The starting design was an 82-residue minibinder that laid two helices against a largely helical patch of glucosyl-3-phosphoglycerate phosphatase from Actinomycetes.

Target sequence: MSRTLVLLRHGQTASNRTGRIQGQLDVDLDDTGRDQAERTAPVVAALAPDLVWCSDLVRARSTVAPVLRALGRAPASATYDARLREFHLGERQGISHEEYRALDAEEFTAFRAGHYDVVPGAEKAAEVRMRMAEALGELLAATPAGGTALAVSHGAAIRVATGALLGWPEEQFRTLHGLGNCGWAVFREHPEDGELRLEAYHRTIG

Starting binder sequence: SDEDLTPEELEEANRERDREAYEAFVRNLGNAIGYVLAYLEETGDVELAKEIIALVIEVAVANYLEKFAERRRHYARQAAER

Predicted complex (target, then binder):
Amino acid sequence: MSRTLVLLRHGQTASNRTGRIQGQLDVDLDDTGRDQAERTAPVVAALAPDLVWCSDLVRARSTVAPVLRALGRAPASATYDARLREFHLGERQGISHEEYRALDAEEFTAFRAGHYDVVPGAEKAAEVRMRMAEALGELLAATPAGGTALAVSHGAAIRVATGALLGWPEEQFRTLHGLGNCGWAVFREHPEDGELRLEAYHRTIG
Amino acid sequence: SDEDLTPEELEEANRERDREAYEAFVRNLGNAIGYVLAYLEETGDVELAKEIIALVIEVAVANYLEKFAERRRHYARQAAER
């Protein structure tokens, strides 16, 4: 029986609101993000995930907490895995988009287009692809036949992971738009060949 | 394993699977709706609660019906292989 994988992006942070580079800086949800997570939680819980994994960054943990409450589960019931983190964005972490553009407009344009490898000291897209595919493969393998897995992660990491899960060439993820805050994607094993198909990309509560 | 079961044992195992699926649906839907109603008690926003409950029901029912149909196809395949 076919398994389902749901990838959920964390709610809004002040850095999202003000256009500031986060990467692996441990920025939490702002008030809007907490409200997004509260409203999204019962709808994501209605997908009945058997297993819940989450990035260990606080904005992801704060997003999954209401989902676990809506499932009637304790925080410890989830697996918190650093492989589900956002890109480490090296020397650009913490600066605003305006500061980045002023510092190096060409690099900023490439970064915005999804060329993460240009960022000094950042994780390479191939590295993020590998760690995300490893974590999500383990999550899916641990999920019962016909069951549902939920992973809470981050915008750029989910784009790259989507390409990996669908067997795309490494660069193809750049043709996806990023998920919105508290947006989710749904992947389902095809009953004929067991390969994942993208059932939905960027579902939200509105 | 299912391949080691007699036809009668397999039929009973599949009834158990159906019962477990129904019970999980009822429990999970109740938890999700209860969460929204608790949120309503905190916020007073009746219209938002109605919108979210409608989405919860739509998602839960669609998920159950998809899995129900898949279980039926799986059981039919098992029967044909016997």

All structures here were predicted, and each outcome came from comparing computed interfaces, with nothing measured.

On the binder's first helix, Ala32, Tyr35 and Val36 gathered around the target's Pro42. On the second, Leu48 and Ile52 rested against the target's Arg39, while Leu55, Val56 and Val59 covered a nonpolar surface formed by Pro42, Val43, Ala46, Leu47 and Ile205. Farther along, the binder's Glu66, Lys67 and Glu70 made polar contacts near the target's N-terminus.

## Mutant I52D

The binder's Ile52, which lay against the target's Arg39, was replaced with aspartate. The calculation strongly disfavored the swap, and no reliable pose emerged. Although an acid might seem a natural partner for arginine, this position probably needed nonpolar bulk against the hydrocarbon part of that side chain.

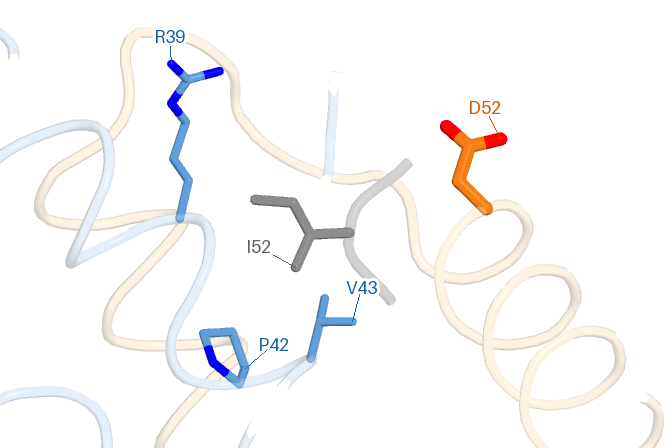
I52D laid onto the earlier pose, with the old side chain in gray, the new one in orange and the target's Arg39, Pro42 and Val43 in blue. These views use one predicted model apiece and draw its polar contacts as dashes; the text follows the consensus of the predictions, so the two can differ.

## Mutant K67T

Threonine replaced the binder's Lys67, which hydrogen-bonded to the target's Thr148 and to the backbone of Gly146. This mutant was disfavored relative to the starting design. Thr67 only grazed Gly146, presumably being too short to reach the lysine's partners.

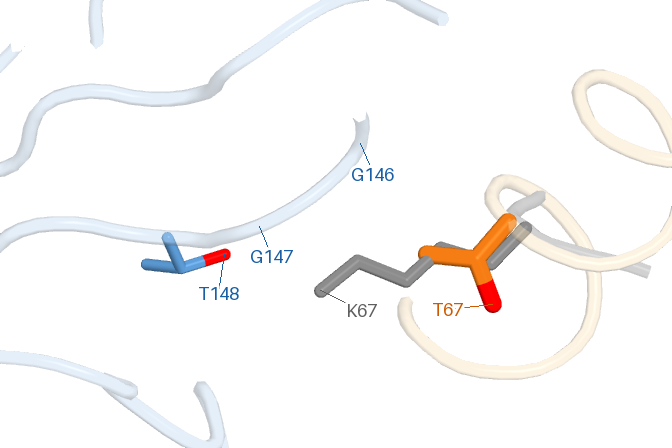
K67T beside the target's Gly146, Gly147 and Thr148.

## Mutant N63I

The binder's Asn63, in light contact with the target's Ala46, Leu47 and Ala48, became isoleucine. The swap was heavily disfavored, and the binder could not be placed with confidence. A branched, nonpolar side chain may have fitted poorly here, but the asparagine's faint contacts did not explain so large an effect.

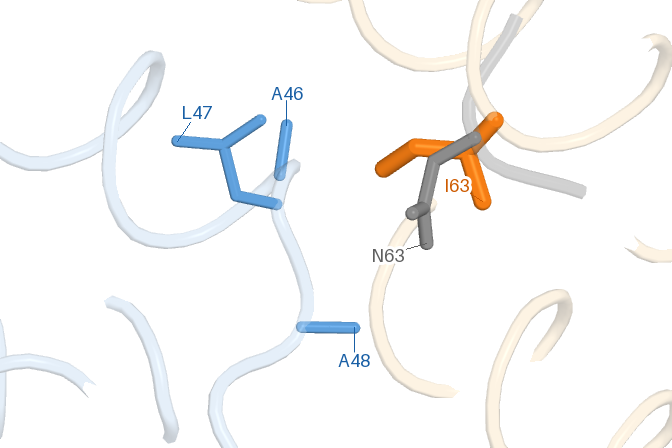
N63I laid onto the earlier pose, with the target's Ala46, Leu47 and Ala48.

## Mutant L48E

Glutamate took the place of the binder's Leu48, which leaned on the target's Arg39. The calculation favored this mutant, and it became the current lead. Glu48 kept the packing and added a salt bridge to Arg39, while the binder's Tyr35 gained contact with the target's Ala41. Glutamate probably suited the site because its methylene groups could lie along the arginine while its carboxylate met the charged tip.

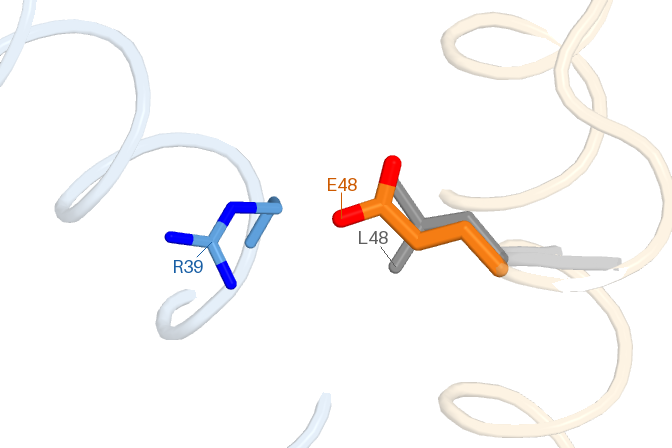
L48E with the target's Arg39.

## Mutant E66R

The binder's Glu66 formed a salt bridge with the target's Arg188 but also sat near the like-charged Glu199, and this swap made it arginine. The result was strongly disfavored against the current lead. The binder adopted a different pose, in which Arg66 touched the target's Met1 and Gly146, hydrogen-bonded to the Gly146 backbone and paired with Asp50. Repulsion from Arg188 may have upset the original arrangement, at a cost the new contacts did not repay.

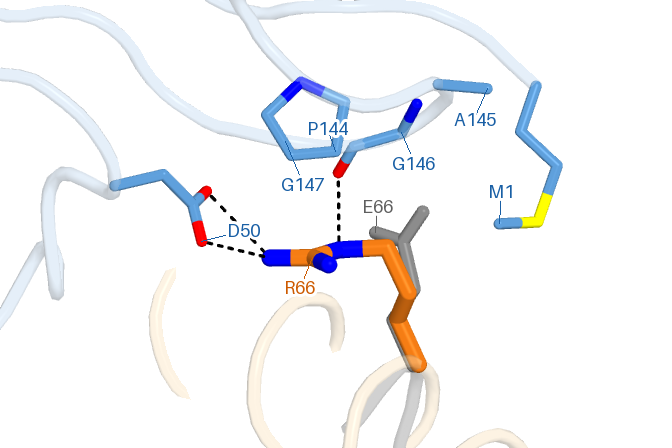
E66R with the old binder laid onto the new pose, near the target's Met1, Asp50 and Gly146.

## Mutant E70Y

Tyrosine replaced the binder's Glu70, which lay against the target's Met1 and Ser2 and hydrogen-bonded to the serine's side chain and backbone. The calculation disfavored the change. Tyr70 contacted the target's Ser2, Arg188 and Pro191 without those hydrogen bonds, and the binder's Tyr35 traded its contact with the target's Ala41 for a hydrogen bond to Arg69. Ring packing was apparently a poor substitute for a polar hold on Ser2.

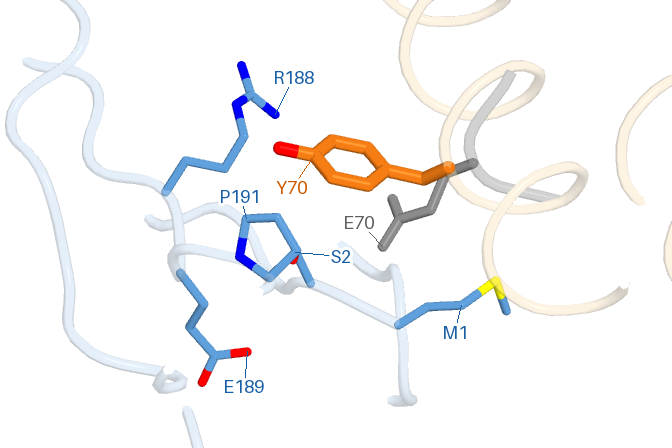
E70Y among the target's Met1, Ser2, Arg188, Glu189 and Pro191.

## Mutant K67L

In the current lead, Lys67 hydrogen-bonded to the backbone of the target's Gly146, and here it became leucine. This swap was disfavored by the calculation. Leu67 merely brushed Gly146, and the binder's Tyr35 again exchanged the target's Ala41 for a hydrogen bond to Arg69. The likely cost was that leucine had no side-chain donor to offer the backbone carbonyl.

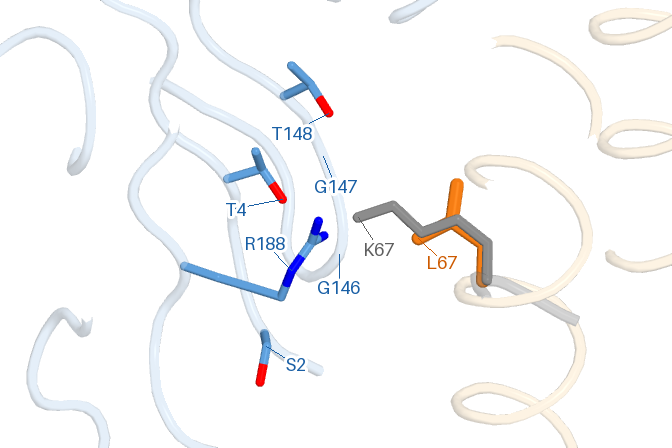
K67L near the target's Ser2, Gly146, Thr148 and Arg188.

## Mutant V56I

The binder's Val56, seated on the target's Pro42 and Val43, was enlarged by one carbon to isoleucine. The calculation disfavored this by a wide margin. Ile56 touched the same residues, but on the binder's first helix Tyr35 lost its packing with the target's Ala41, and Tyr39 lost its packing with Glu38. The extra bulk may have nudged that helix out of position, suggesting a site with little spare room.

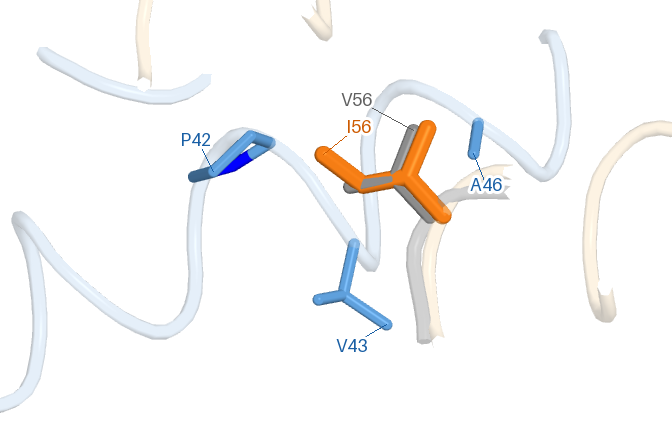
V56I against the target's Pro42, Val43 and Ala46.

## Mutant V56K

The same valine, over the target's Pro42 and Val43, was next swapped for lysine. The mutant was strongly disfavored and yielded no dependable pose. Lysine probably compounded the problem of size by bringing a charge onto a nonpolar surface.

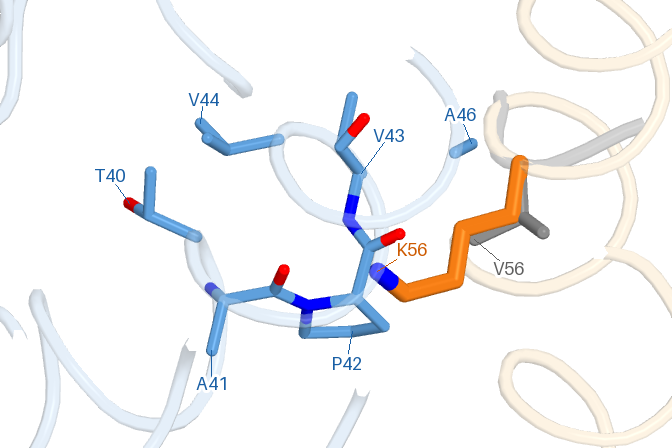
V56K laid onto the earlier pose, with target residues including Pro42, Val43 and Ala46.

## Mutant A60P

Proline replaced Ala60, which lay within the binder's second helix and just reached the target's Ala46. The calculation came down heavily against the swap, and no trustworthy placement was found. Proline lacks the amide hydrogen needed for helical hydrogen bonding, so it probably distorted the helix that carried much of the interface.

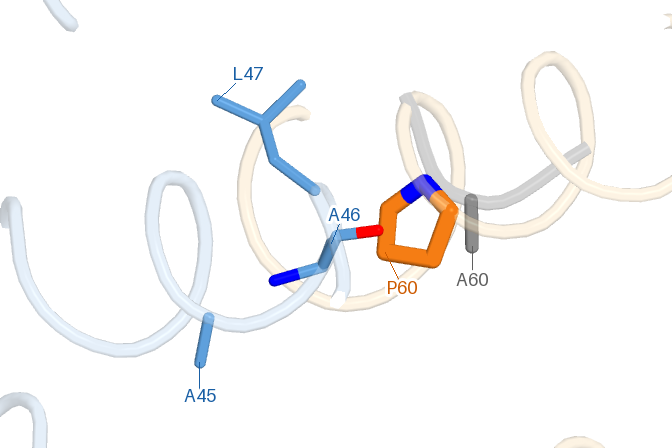
A60P laid onto the earlier pose, beside the target's Ala45, Ala46 and Leu47.

## Mutant V46I

Val46, on the binder's second helix and without steady target contact, became isoleucine. The calculation was essentially indifferent, and the swap was not kept. Ile46 also stayed clear of the target, which likely explains why the change that was so costly at position 56 was tolerated here.

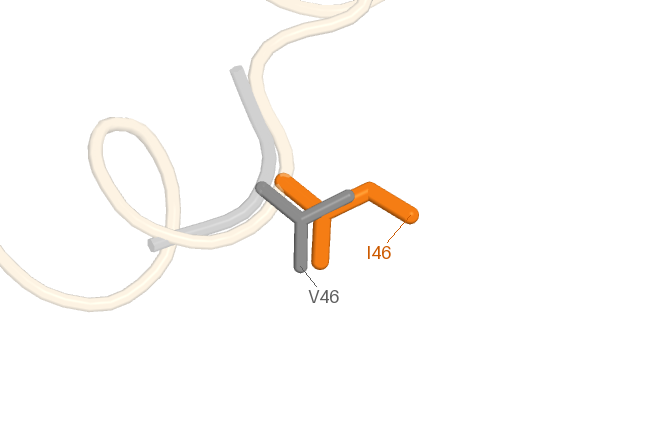
V46I, with no target residue close enough to be drawn.

## Mutant A32M

The binder's Ala32, resting on the target's Pro42, was changed to methionine. The mutant was neither clearly favored nor disfavored, so the current lead stood. Met32 lay against the target's Ala45 and Ala46 instead, and its backbone hydrogen-bonded to that of Ala70. The binder's Tyr35 also gained a hydrogen bond to the backbone of the target's Glu38. These gains may simply have balanced the lost Pro42 contact.

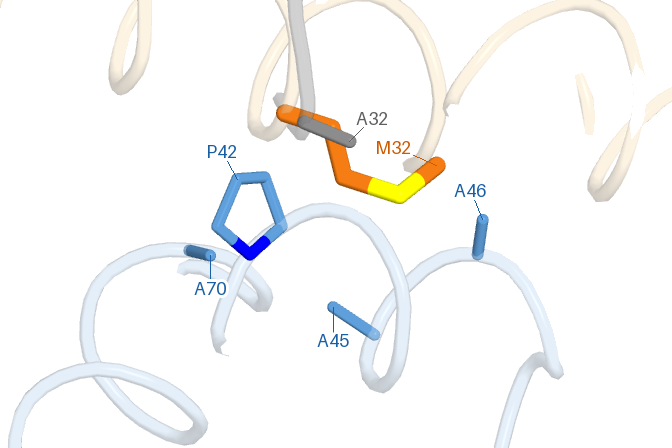
A32M with the target's Pro42, Ala45, Ala46 and Ala70.

## Mutant K67E

This swap reversed the charge of the binder's Lys67, the hydrogen-bond donor to the backbone of the target's Gly146. Glutamate was disfavored, and it made only glancing contact with the target's Gly146 and Thr148. Threonine, leucine and glutamate had all lost the backbone hydrogen bond, pointing to lysine's combination of reach and a terminal donor as the useful feature.

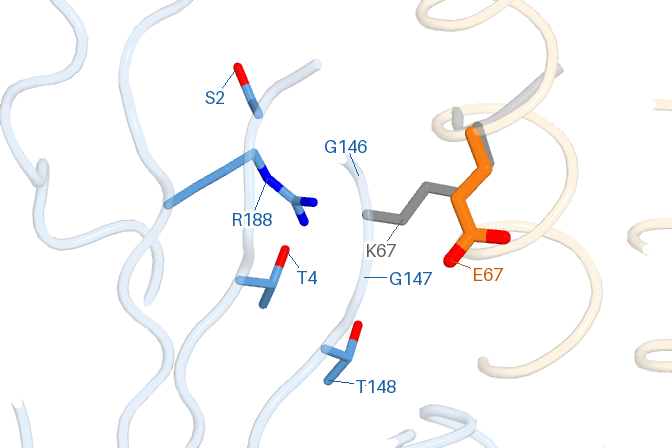
K67E near the target's Gly146, Gly147, Thr148 and Arg188.

## Mutant E51R

Arginine replaced Glu51, a residue on the binder's second helix with no lasting target contact. The swap was favored by the calculation and joined L48E in the current lead. Arg51 hydrogen-bonded to the backbone of the target's Ile205, although it also approached the like-charged Arg39. The binder's Tyr35 gained a hydrogen bond to the target's Arg69 and left Ala41, while the binder's Tyr39 lost its hydrogen bond to the target's Asp35 and its packing with Glu38. The new bonds apparently outweighed these costs, perhaps with the binder's nearby Glu48 easing the repulsion.

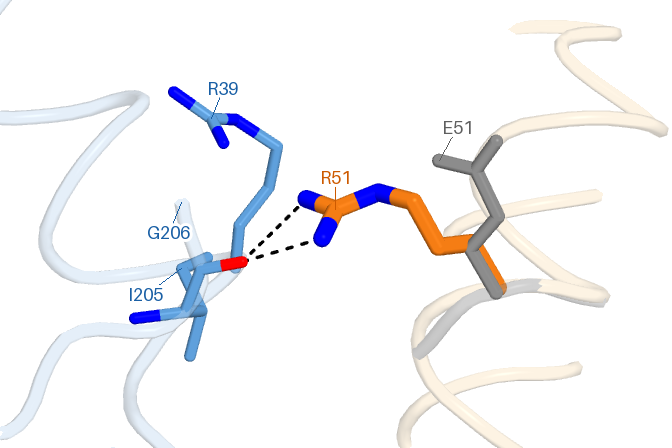
E51R with the target's Arg39, Ile205 and Gly206.

## Mutant E48I

The binder's Glu48, which lay along the target's Arg39 and formed a salt bridge with it, became isoleucine. Against the current lead, this was sharply disfavored. Ile48 kept the packing but not the salt bridge, and the binder's Arg51 no longer sat close to Arg39. Both leucine and isoleucine had now fared worse than glutamate, supporting the inference that the charge was what mattered.

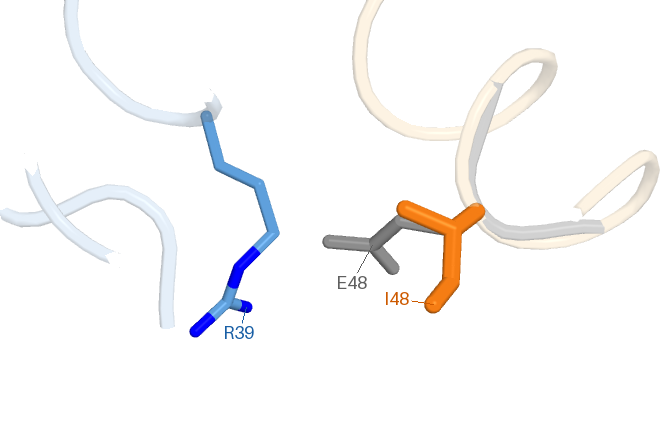
E48I beside the target's Arg39.

## Mutant E12A

Alanine replaced Glu12, early in the binder's first helix and without consistent target contact. The calculation showed no real preference, and the current lead was retained. Ala12 made no steady contact either, so the position probably had little bearing on the interface.

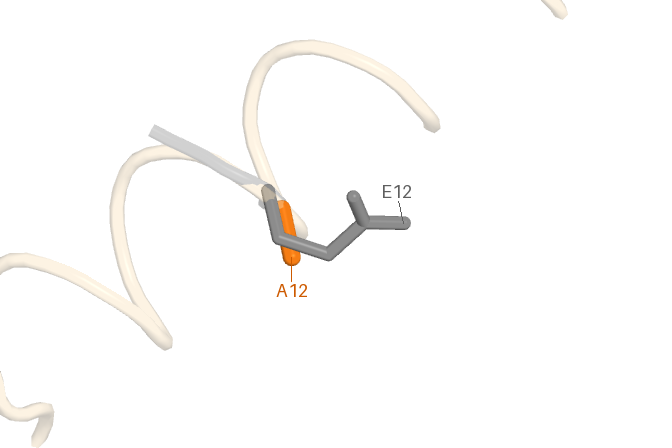
E12A, with no target residue near enough to be shown.

## The final design

The best design carried L48E and E51R. The calculation strongly favored it over the start, and its interface was predicted with confidence.

Final binder sequence: SDEDLTPEELEEANRERDREAYEAFVRNLGNAIGYVLAYLEETGDVEEAKRIIALVIEVAVANYLEKFAERRRHYARQAAER

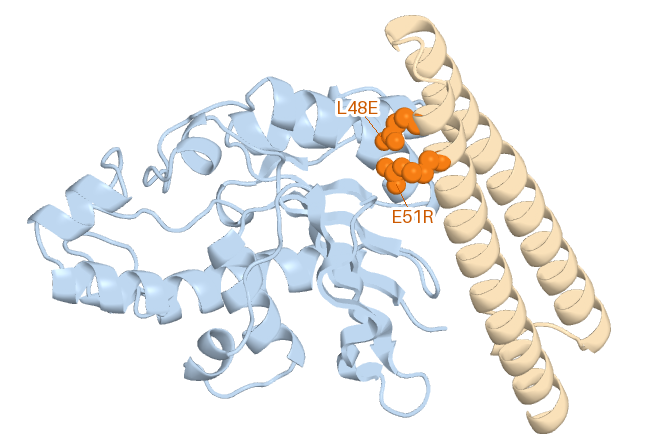
The whole final complex, with the target in pale blue, the binder in pale orange and the side chains changed by L48E and E51R as orange spheres.

Overall, the predictions favored a closely fitted nonpolar center with polar contacts at either end. The binder's Val36, Leu55, Val56 and Val59 covered the surface around the target's Pro42, Val43 and Ala46, and its Tyr35 hydrogen-bonded to the target's Glu38 and Arg69. Of these binder positions only 56 was varied, and small, nonpolar valine was preferred.

Around the target's Arg39, the favored binder residues were nonpolar isoleucine at 52, glutamate at 48 for the salt bridge, and arginine at 51 to reach the backbone of the target's Ile205. At the other end, they were lysine at 67, donating to the target's Gly146 and Thr148, and glutamate at 70, accepting from Ser2. Glutamate was also preferred to arginine at 66, although its salt bridge was not among the final contacts.

The predictions argued against aspartate at binder position 52, added bulk or charge at 56, proline at 60, isoleucine at 63, and giving up the polar bonds at 48, 67 or 70. Methionine at 32 and the swaps away from the interface brought no clear predicted gain.